A phenylalanine in a loop between helical segments is the most distinctive residue of this site on the target, a DUF2442 domain-containing protein from Clostridium perfringens. The binder is a 114-residue nanobody (VHH). All structures and binding outcomes here are computed, and nothing has been measured.

Target sequence: MINNISIYKNYILKIEMNNNEVKYFNVEPYLEFGDFKILKDKNKFKDFEVDELEGINWLNGVLCLSKDTLLKNSYYDD

Starting nanobody: QVQLQESGGGLVQAGGSLRLSCAASGSIPDDIPAGWYRQAPGKQREFVAISSGNFIAYAGSVKGRFTISRDNAKNTVYLQMNSLEPEDTAVYYCNVYKGKVDYWGQGTQVTVSA

Folding the sequences together gives this model.
Amino acid sequence: MINNISIYKNYILKIEMNNNEVKYFNVEPYLEFGDFKILKDKNKFKDFEVDELEGINWLNGVLCLSKDTLLKNSYYDD
Amino acid sequence: QVQLQESGGGLVQAGGSLRLSCAASGSIPDDIPAGWYRQAPGKQREFVAISSGNFIAYAGSVKGRFTISRDNAKNTVYLQMNSLEPEDTAVYYCNVYKGKVDYWGQGTQVTVSA
Repeated sequence: MINNISIYKNYILKIEMNNNEVKYFNVEPYLEFGDFKILKDKNKFKDFEVDELEGINWLNGVLCLSKDTLLKNSYYDD
Repeated sequence: QVQLQESGGGLVQAGGSLRLSCAASGSIPDDIPAGWYRQAPGKQREFVAISSGNFIAYAGSVKGRFTISRDNAKNTVYLQMNSLEPEDTAVYYCNVYKGKVDYWGQGTQVTVSA
């Protein structure tokens, strides 16, 4: 379903779908919670991997978001 | 002011399951971040799981084995822990982030024997 995940700007992820849809997920509001505060450092925020289940892993798997969380929190740019 | 009380900890053999509960003294609507941390002997406290509306996140070490859920009518946060391993042994703390303040419970001990 997800073809690619990249940084759009600031703390917004751009999610490219296989059906040519593009969605965005603003992570910034969640950077106040626990260990997610670490991602305020933009060098760490951009250093993520997409796992085989199409989720996001930061910090070598210390912080993970599922594909479902990514999609439920994403929006279309209008 | 929020007071949190964890329960459901105990001793379990590896491969087993436990369900932790965290009862809050006040309202914690779904959009109020609530989650779980743990601290093993000799280690720093580490993130386990968090829920805030549609935002649900886990530590990589527990992903696929642990599930966070909430019952907003009961102001309670749960952590379902499956396929437990000895390295999951720790004191588990409930956390709520409300009004820019972190609230913590006293913790509940989870011990997983080989």

Numbering runs sequentially along each chain, not by an antibody scheme. Each round makes a substitution in the current lead and is compared with that lead. The first lead is the starting nanobody, which cannot be placed on the target with confidence.

## Round 1: F55->Y

F55->Y, in CDR2, ranks lower than the starting design. Tyrosine adds a hydroxyl to the ring, but neither version has a dependable pose, so there are no contacts to explain the difference. F55 stays.

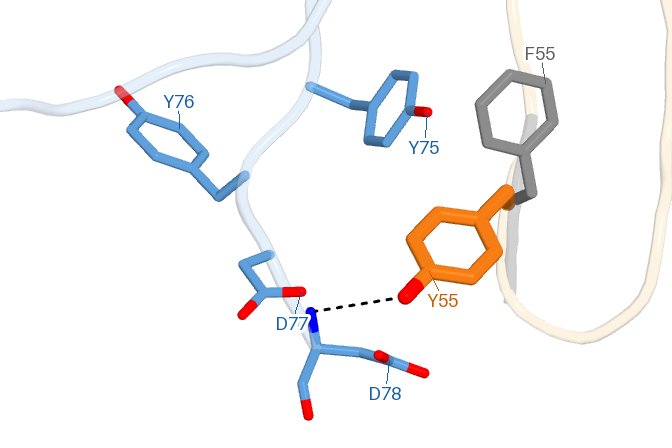
F55->Y with target Y75, Y76, D77 and D78, the old binder overlaid on the new pose; the old side chain is gray, the new one orange and the target's residues blue. These views use one predicted model apiece and draw its polar contacts as dashes; only those that persist from model to model count as bonds in the text.

## Round 2: A59->R

With A59->R in CDR2, predicted binding is greatly improved. The alanine version has no reliable placement, whereas the nanobody now settles on the target with R59 against target V62. Arginine's long aliphatic stem can rest on a hydrophobic residue while its charged tip stays solvated, though this contact alone seems too modest to explain so large a gain. The variant becomes the current lead.

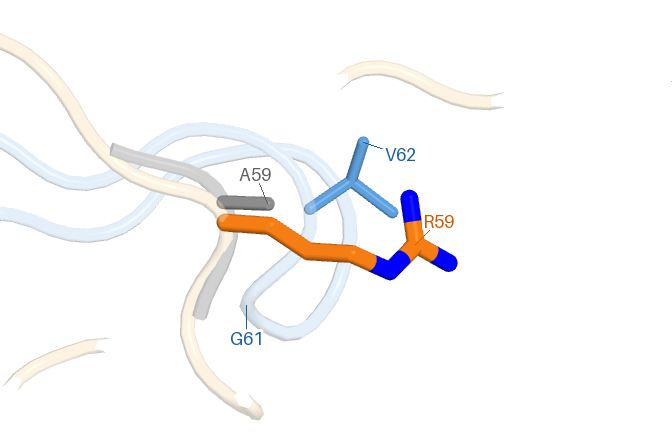
A59->R, shown with target G61 and V62.

## Round 3: S52->R

S52->R, also in CDR2, is computed to be highly favorable. Serine only grazes target F33. Arginine reaches further, lying against target Y30 and F33 and hydrogen bonding to the backbone of target P29, while framework F47 loses its contact with target D35.

The gain plausibly comes from arginine's ability to lie along aromatic rings and still donate a hydrogen bond at its far end. R52 joins R59 in the current lead.

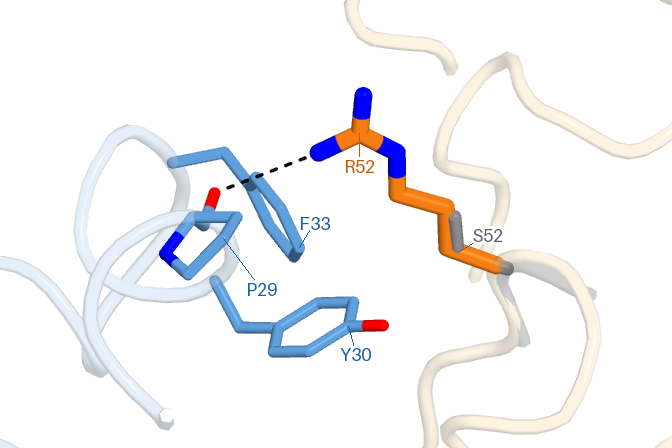
S52->R, shown with target P29, Y30 and F33.

## Round 4: Y97->N

Y97->N, in CDR3, ranks far lower. In the lead, Y97 rests on target F33 and hydrogen bonds to the backbone of target E32; with asparagine, the complex has no trustworthy pose. Asparagine can form hydrogen bonds too, but it is shorter and has no ring, so it probably cannot cover this loop. Y97 is retained.

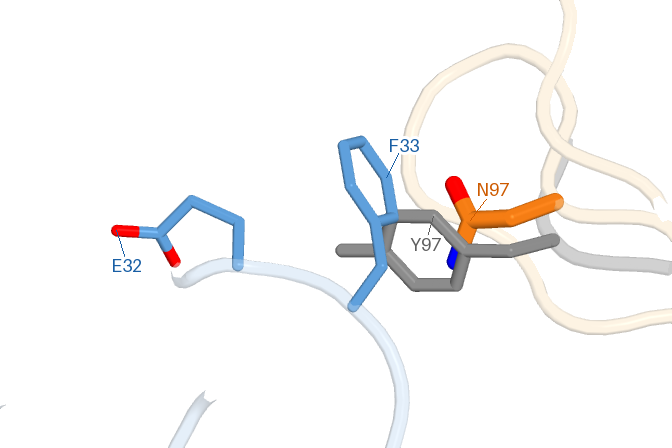
Y97->N, shown with target E32 and F33.

## Round 5: F55->V

Predicted binding is sharply reduced by F55->V. The lead's F55 sits among target F25, Y30, F36 and L65, a hydrophobic and largely aromatic pocket. With valine, the nanobody's placement becomes uncertain. Valine is nonpolar but probably too short to fill the space a phenyl ring occupies. The lead keeps F55.

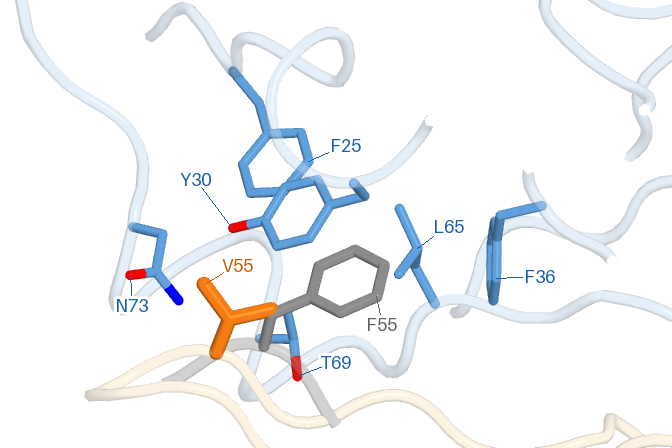
F55->V, shown with target F25, Y30, F36, L65, T69 and N73.

## Round 6: Y97->F

Y97->F leaves predicted binding essentially unchanged. Removing the hydroxyl costs the hydrogen bond to the backbone of target E32, but the ring still meets target F33 and now lies against E32 too. Taken with the asparagine result, this suggests that the ring matters more than the hydrogen bond. Without a gain, the lead stays with tyrosine.

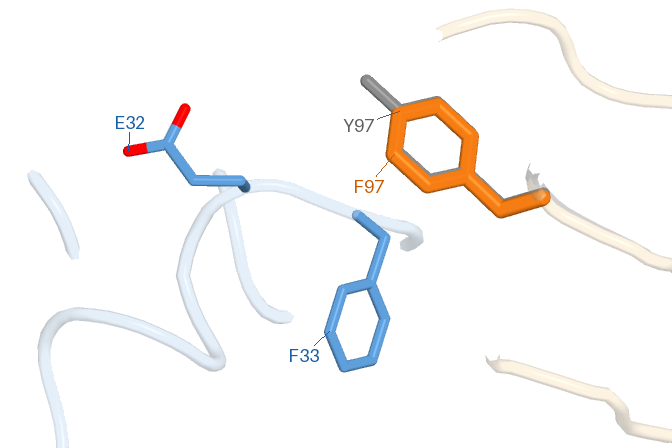
Y97->F, shown with target E32 and F33.

## Round 7: A57->F

A57->F, in CDR2, is computed to be strongly unfavorable. The alanine's methyl group touches target F36, part of the pocket around binder F55, and the phenylalanine variant cannot be docked with confidence. A residue that already reaches the target with only a methyl probably has no room for a ring, however hydrophobic its surroundings. A57 remains.

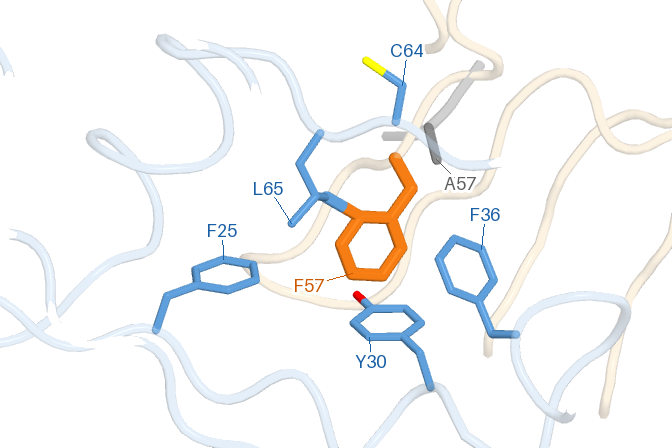
A57->F, shown with target F25, Y30, F36, C64 and L65.

## Round 8: N54->H

N54->H, in CDR2, ranks about level with the current lead. Asparagine lies against target K72 and hydrogen bonds through its own backbone to target N73. Histidine gives up the K72 contact but preserves the bond, which needs no particular side chain. The K72 contact therefore appears to contribute little. The lead continues with N54.

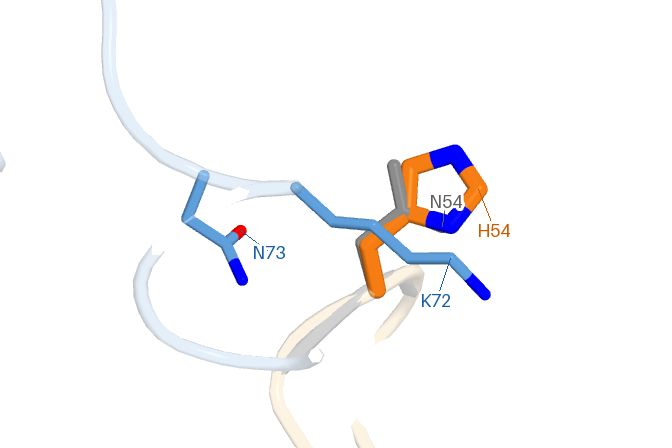
N54->H, shown with target K72 and N73.

## Round 9: I50->F

With I50->F in CDR2, predicted binding is reduced. Both side chains contact target F33, but the variant loses hydrogen bonds elsewhere: binder R52 to the backbone of target P29, and binder Y97 to that of target E32. Since R52 and Y97 also lean on F33, the bulkier ring may be nudging them out of position. I50 is kept.

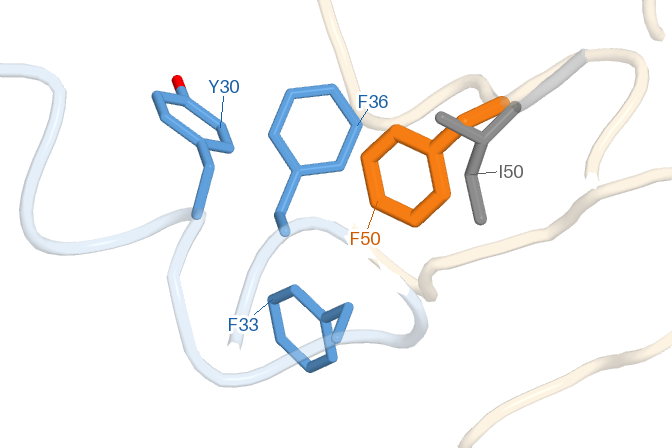
I50->F, shown with target Y30, F33 and F36.

## Round 10: F55->Y

F55->Y, this time in the lead carrying R52 and R59, ranks far lower. Phenylalanine fits among target F25, Y30, F36 and L65, while tyrosine leaves the pose in doubt. The only difference is a hydroxyl, which may be too long for the pocket or costly to bury without a polar partner. The substitution is dropped.

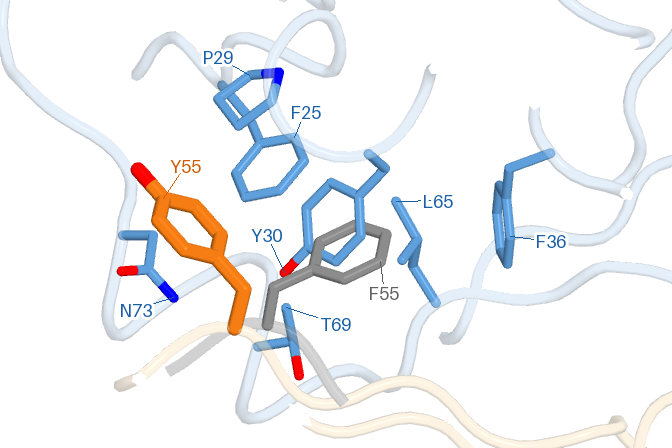
F55->Y, shown with target F25, P29, Y30, F36, L65, T69 and N73.

## Round 11: I56->G

Predicted binding is much reduced with I56->G, in CDR2. The residue's backbone hydrogen bond to target T69 survives, but binder R52 loses its bond to the backbone of target P29. Isoleucine contacts the target through its main chain, so the cause is probably indirect: glycine is more flexible and may loosen the stretch of CDR2 that presents R52 and F55. The lead retains I56.

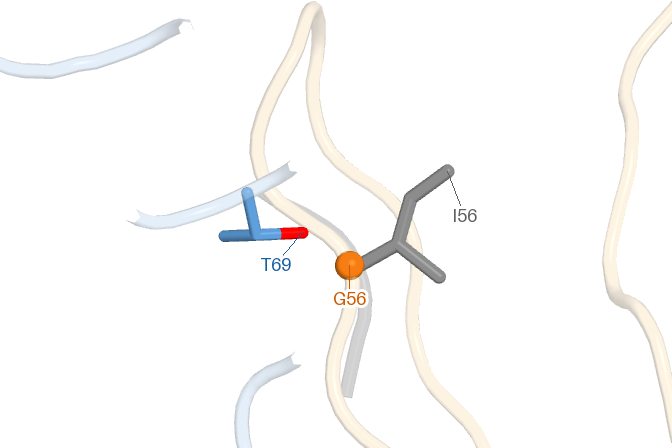
I56->G, shown with target T69.

## Round 12: I50->V

I50->V makes no appreciable difference to predicted binding. Valine, one carbon smaller, still reaches target F33, and binder N54 loses its contact with target K72, a loss also tolerated in round 8. Position 50 seems to accept a slightly smaller aliphatic residue more readily than a larger aromatic one. The current lead stays as it is.

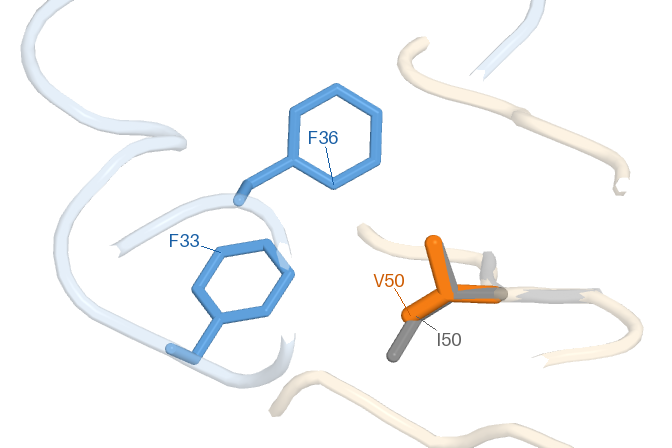
I50->V, shown with target F33 and F36.

## Round 13: I56->L

I56->L is computed to be roughly neutral. Leucine makes the same backbone hydrogen bond to target T69 as isoleucine. Set beside glycine, this suggests that a substantial side chain helps hold CDR2 in shape, while its exact branching matters little. Leucine is not carried forward.

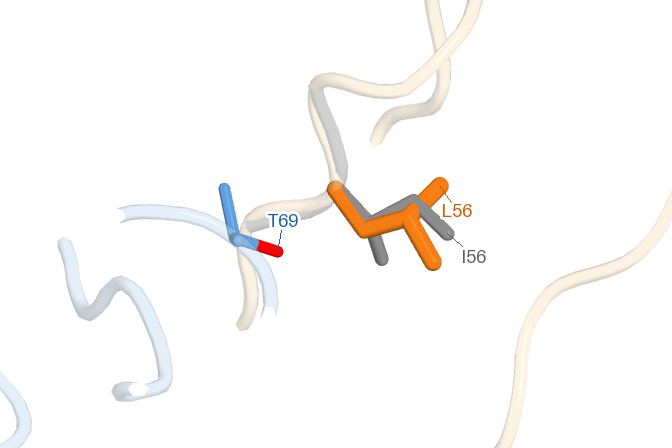
I56->L, shown with target T69.

## Round 14: R59->K

R59->K ranks lower than the current lead. In this lead, R59 only brushes target G61, V62 and C64, and lysine does the same, while binder F47 regains its contact with target D35. These contacts do not account for the drop. Since both residues are cationic, positive charge alone is apparently not enough here. R59 stays.

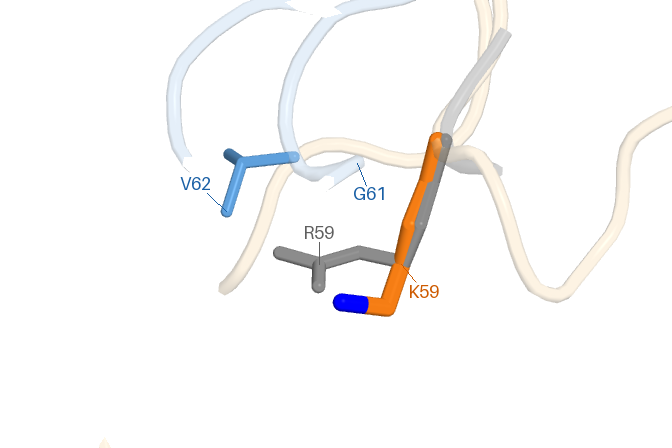
R59->K, shown with target G61 and V62.

## Round 15: P33->I

P33->I, in the binder's CDR1, is computed to be very unfavorable. Isoleucine contacts target F33 as proline does, but the interface shifts around it. Binder R52 loses both its contact with F33 and its bond to the backbone of target P29, and binder Y97 loses its bond to the backbone of target E32.

New contacts, from binder F55 to target T69 and from binder K63 to target C64, do not compensate. Proline's compact, rigid ring probably leaves room for its neighbors to settle around F33. The lead keeps P33.

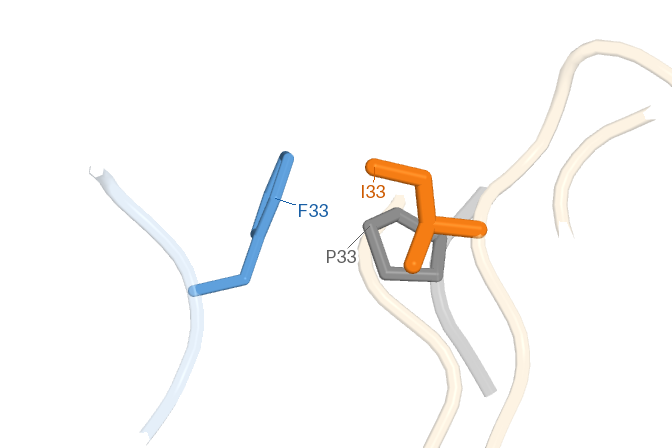
P33->I in the binder, shown with target F33.

## Round 16: F55->S

With F55->S, predicted binding is heavily reduced. The ring that fills the space between target F25, Y30, F36 and L65 gives way to a small polar group, and no reliable pose remains. Together with the valine and tyrosine results, this suggests that the pocket needs both the size and the nonpolar character of phenylalanine. F55 is retained.

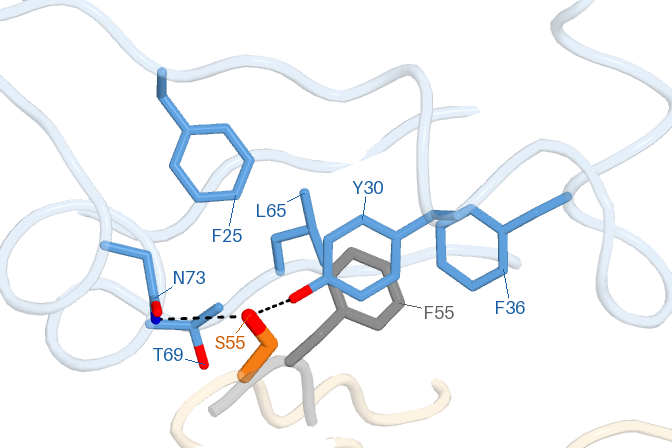
F55->S, shown with target F25, Y30, F36, L65, T69 and N73.

## Round 17: R59->W

R59->W ranks much lower. Tryptophan presses against target V62, where arginine only skims G61, V62 and C64, and binder Y97 gains packing on target E32. Closer contact thus brings no predicted benefit, and the contacts leave both this loss and the preference for arginine unexplained. The substitution is not adopted.

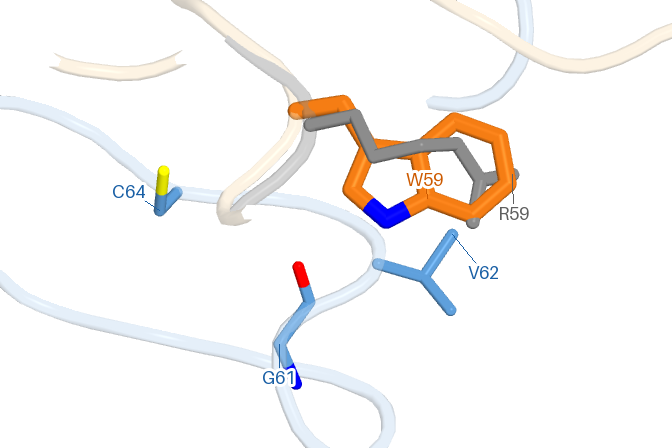
R59->W, shown with target G61, V62 and C64.

## The final design

The best design overall is the lead from round 3, carrying S52->R/A59->R. It ranks far higher than the start and has a confidently predicted interface.

Final sequence: QVQLQESGGGLVQAGGSLRLSCAASGSIPDDIPAGWYRQAPGKQREFVAISRGNFIAYRGSVKGRFTISRDNAKNTVYLQMNSLEPEDTAVYYCNVYKGKVDYWGQGTQVTVSA

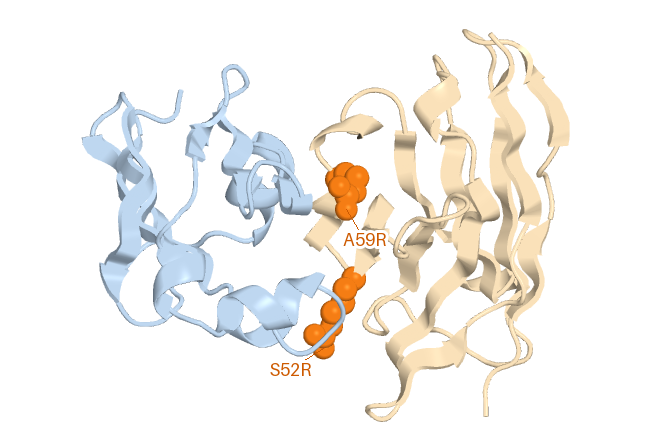
The whole final complex, with the target pale blue, the binder pale orange and the side chains that differ from the start as orange spheres.

## What this target wants from a binder

The predictions favor an interface led by CDR2 and built on two features. One is the pocket of target F25, Y30, F36 and L65, which prefers phenylalanine at binder position 55, with a small residue at 57 beside it. The other is target F33, surrounded by binder P33, I50, R52 and Y97. Here the favored residues are proline at 33, isoleucine or valine at 50, arginine at 52 for its packing and its bond to the target P29 backbone, and tyrosine or phenylalanine at 97.

Binder positions 54 and 56 bond through their backbones to target N73 and T69, respectively. Asparagine or histidine serves at 54, and isoleucine or leucine at 56. Arginine is favored at 59, although its light contacts do not show why.

The modelled interface also includes backbone pairing of binder Y58 with target C64 and of binder G60 with target G61, a salt bridge from binder K63 to target D51, and binder F47 against target L63. These binder positions are not varied, so their importance is untested.

The predictions argue against shrinking the residue at 55 or adding a hydroxyl to it, putting a large ring at 50 or 57, removing the ring at 97, using glycine at 56 or isoleucine at 33, and trading R59 for lysine or tryptophan.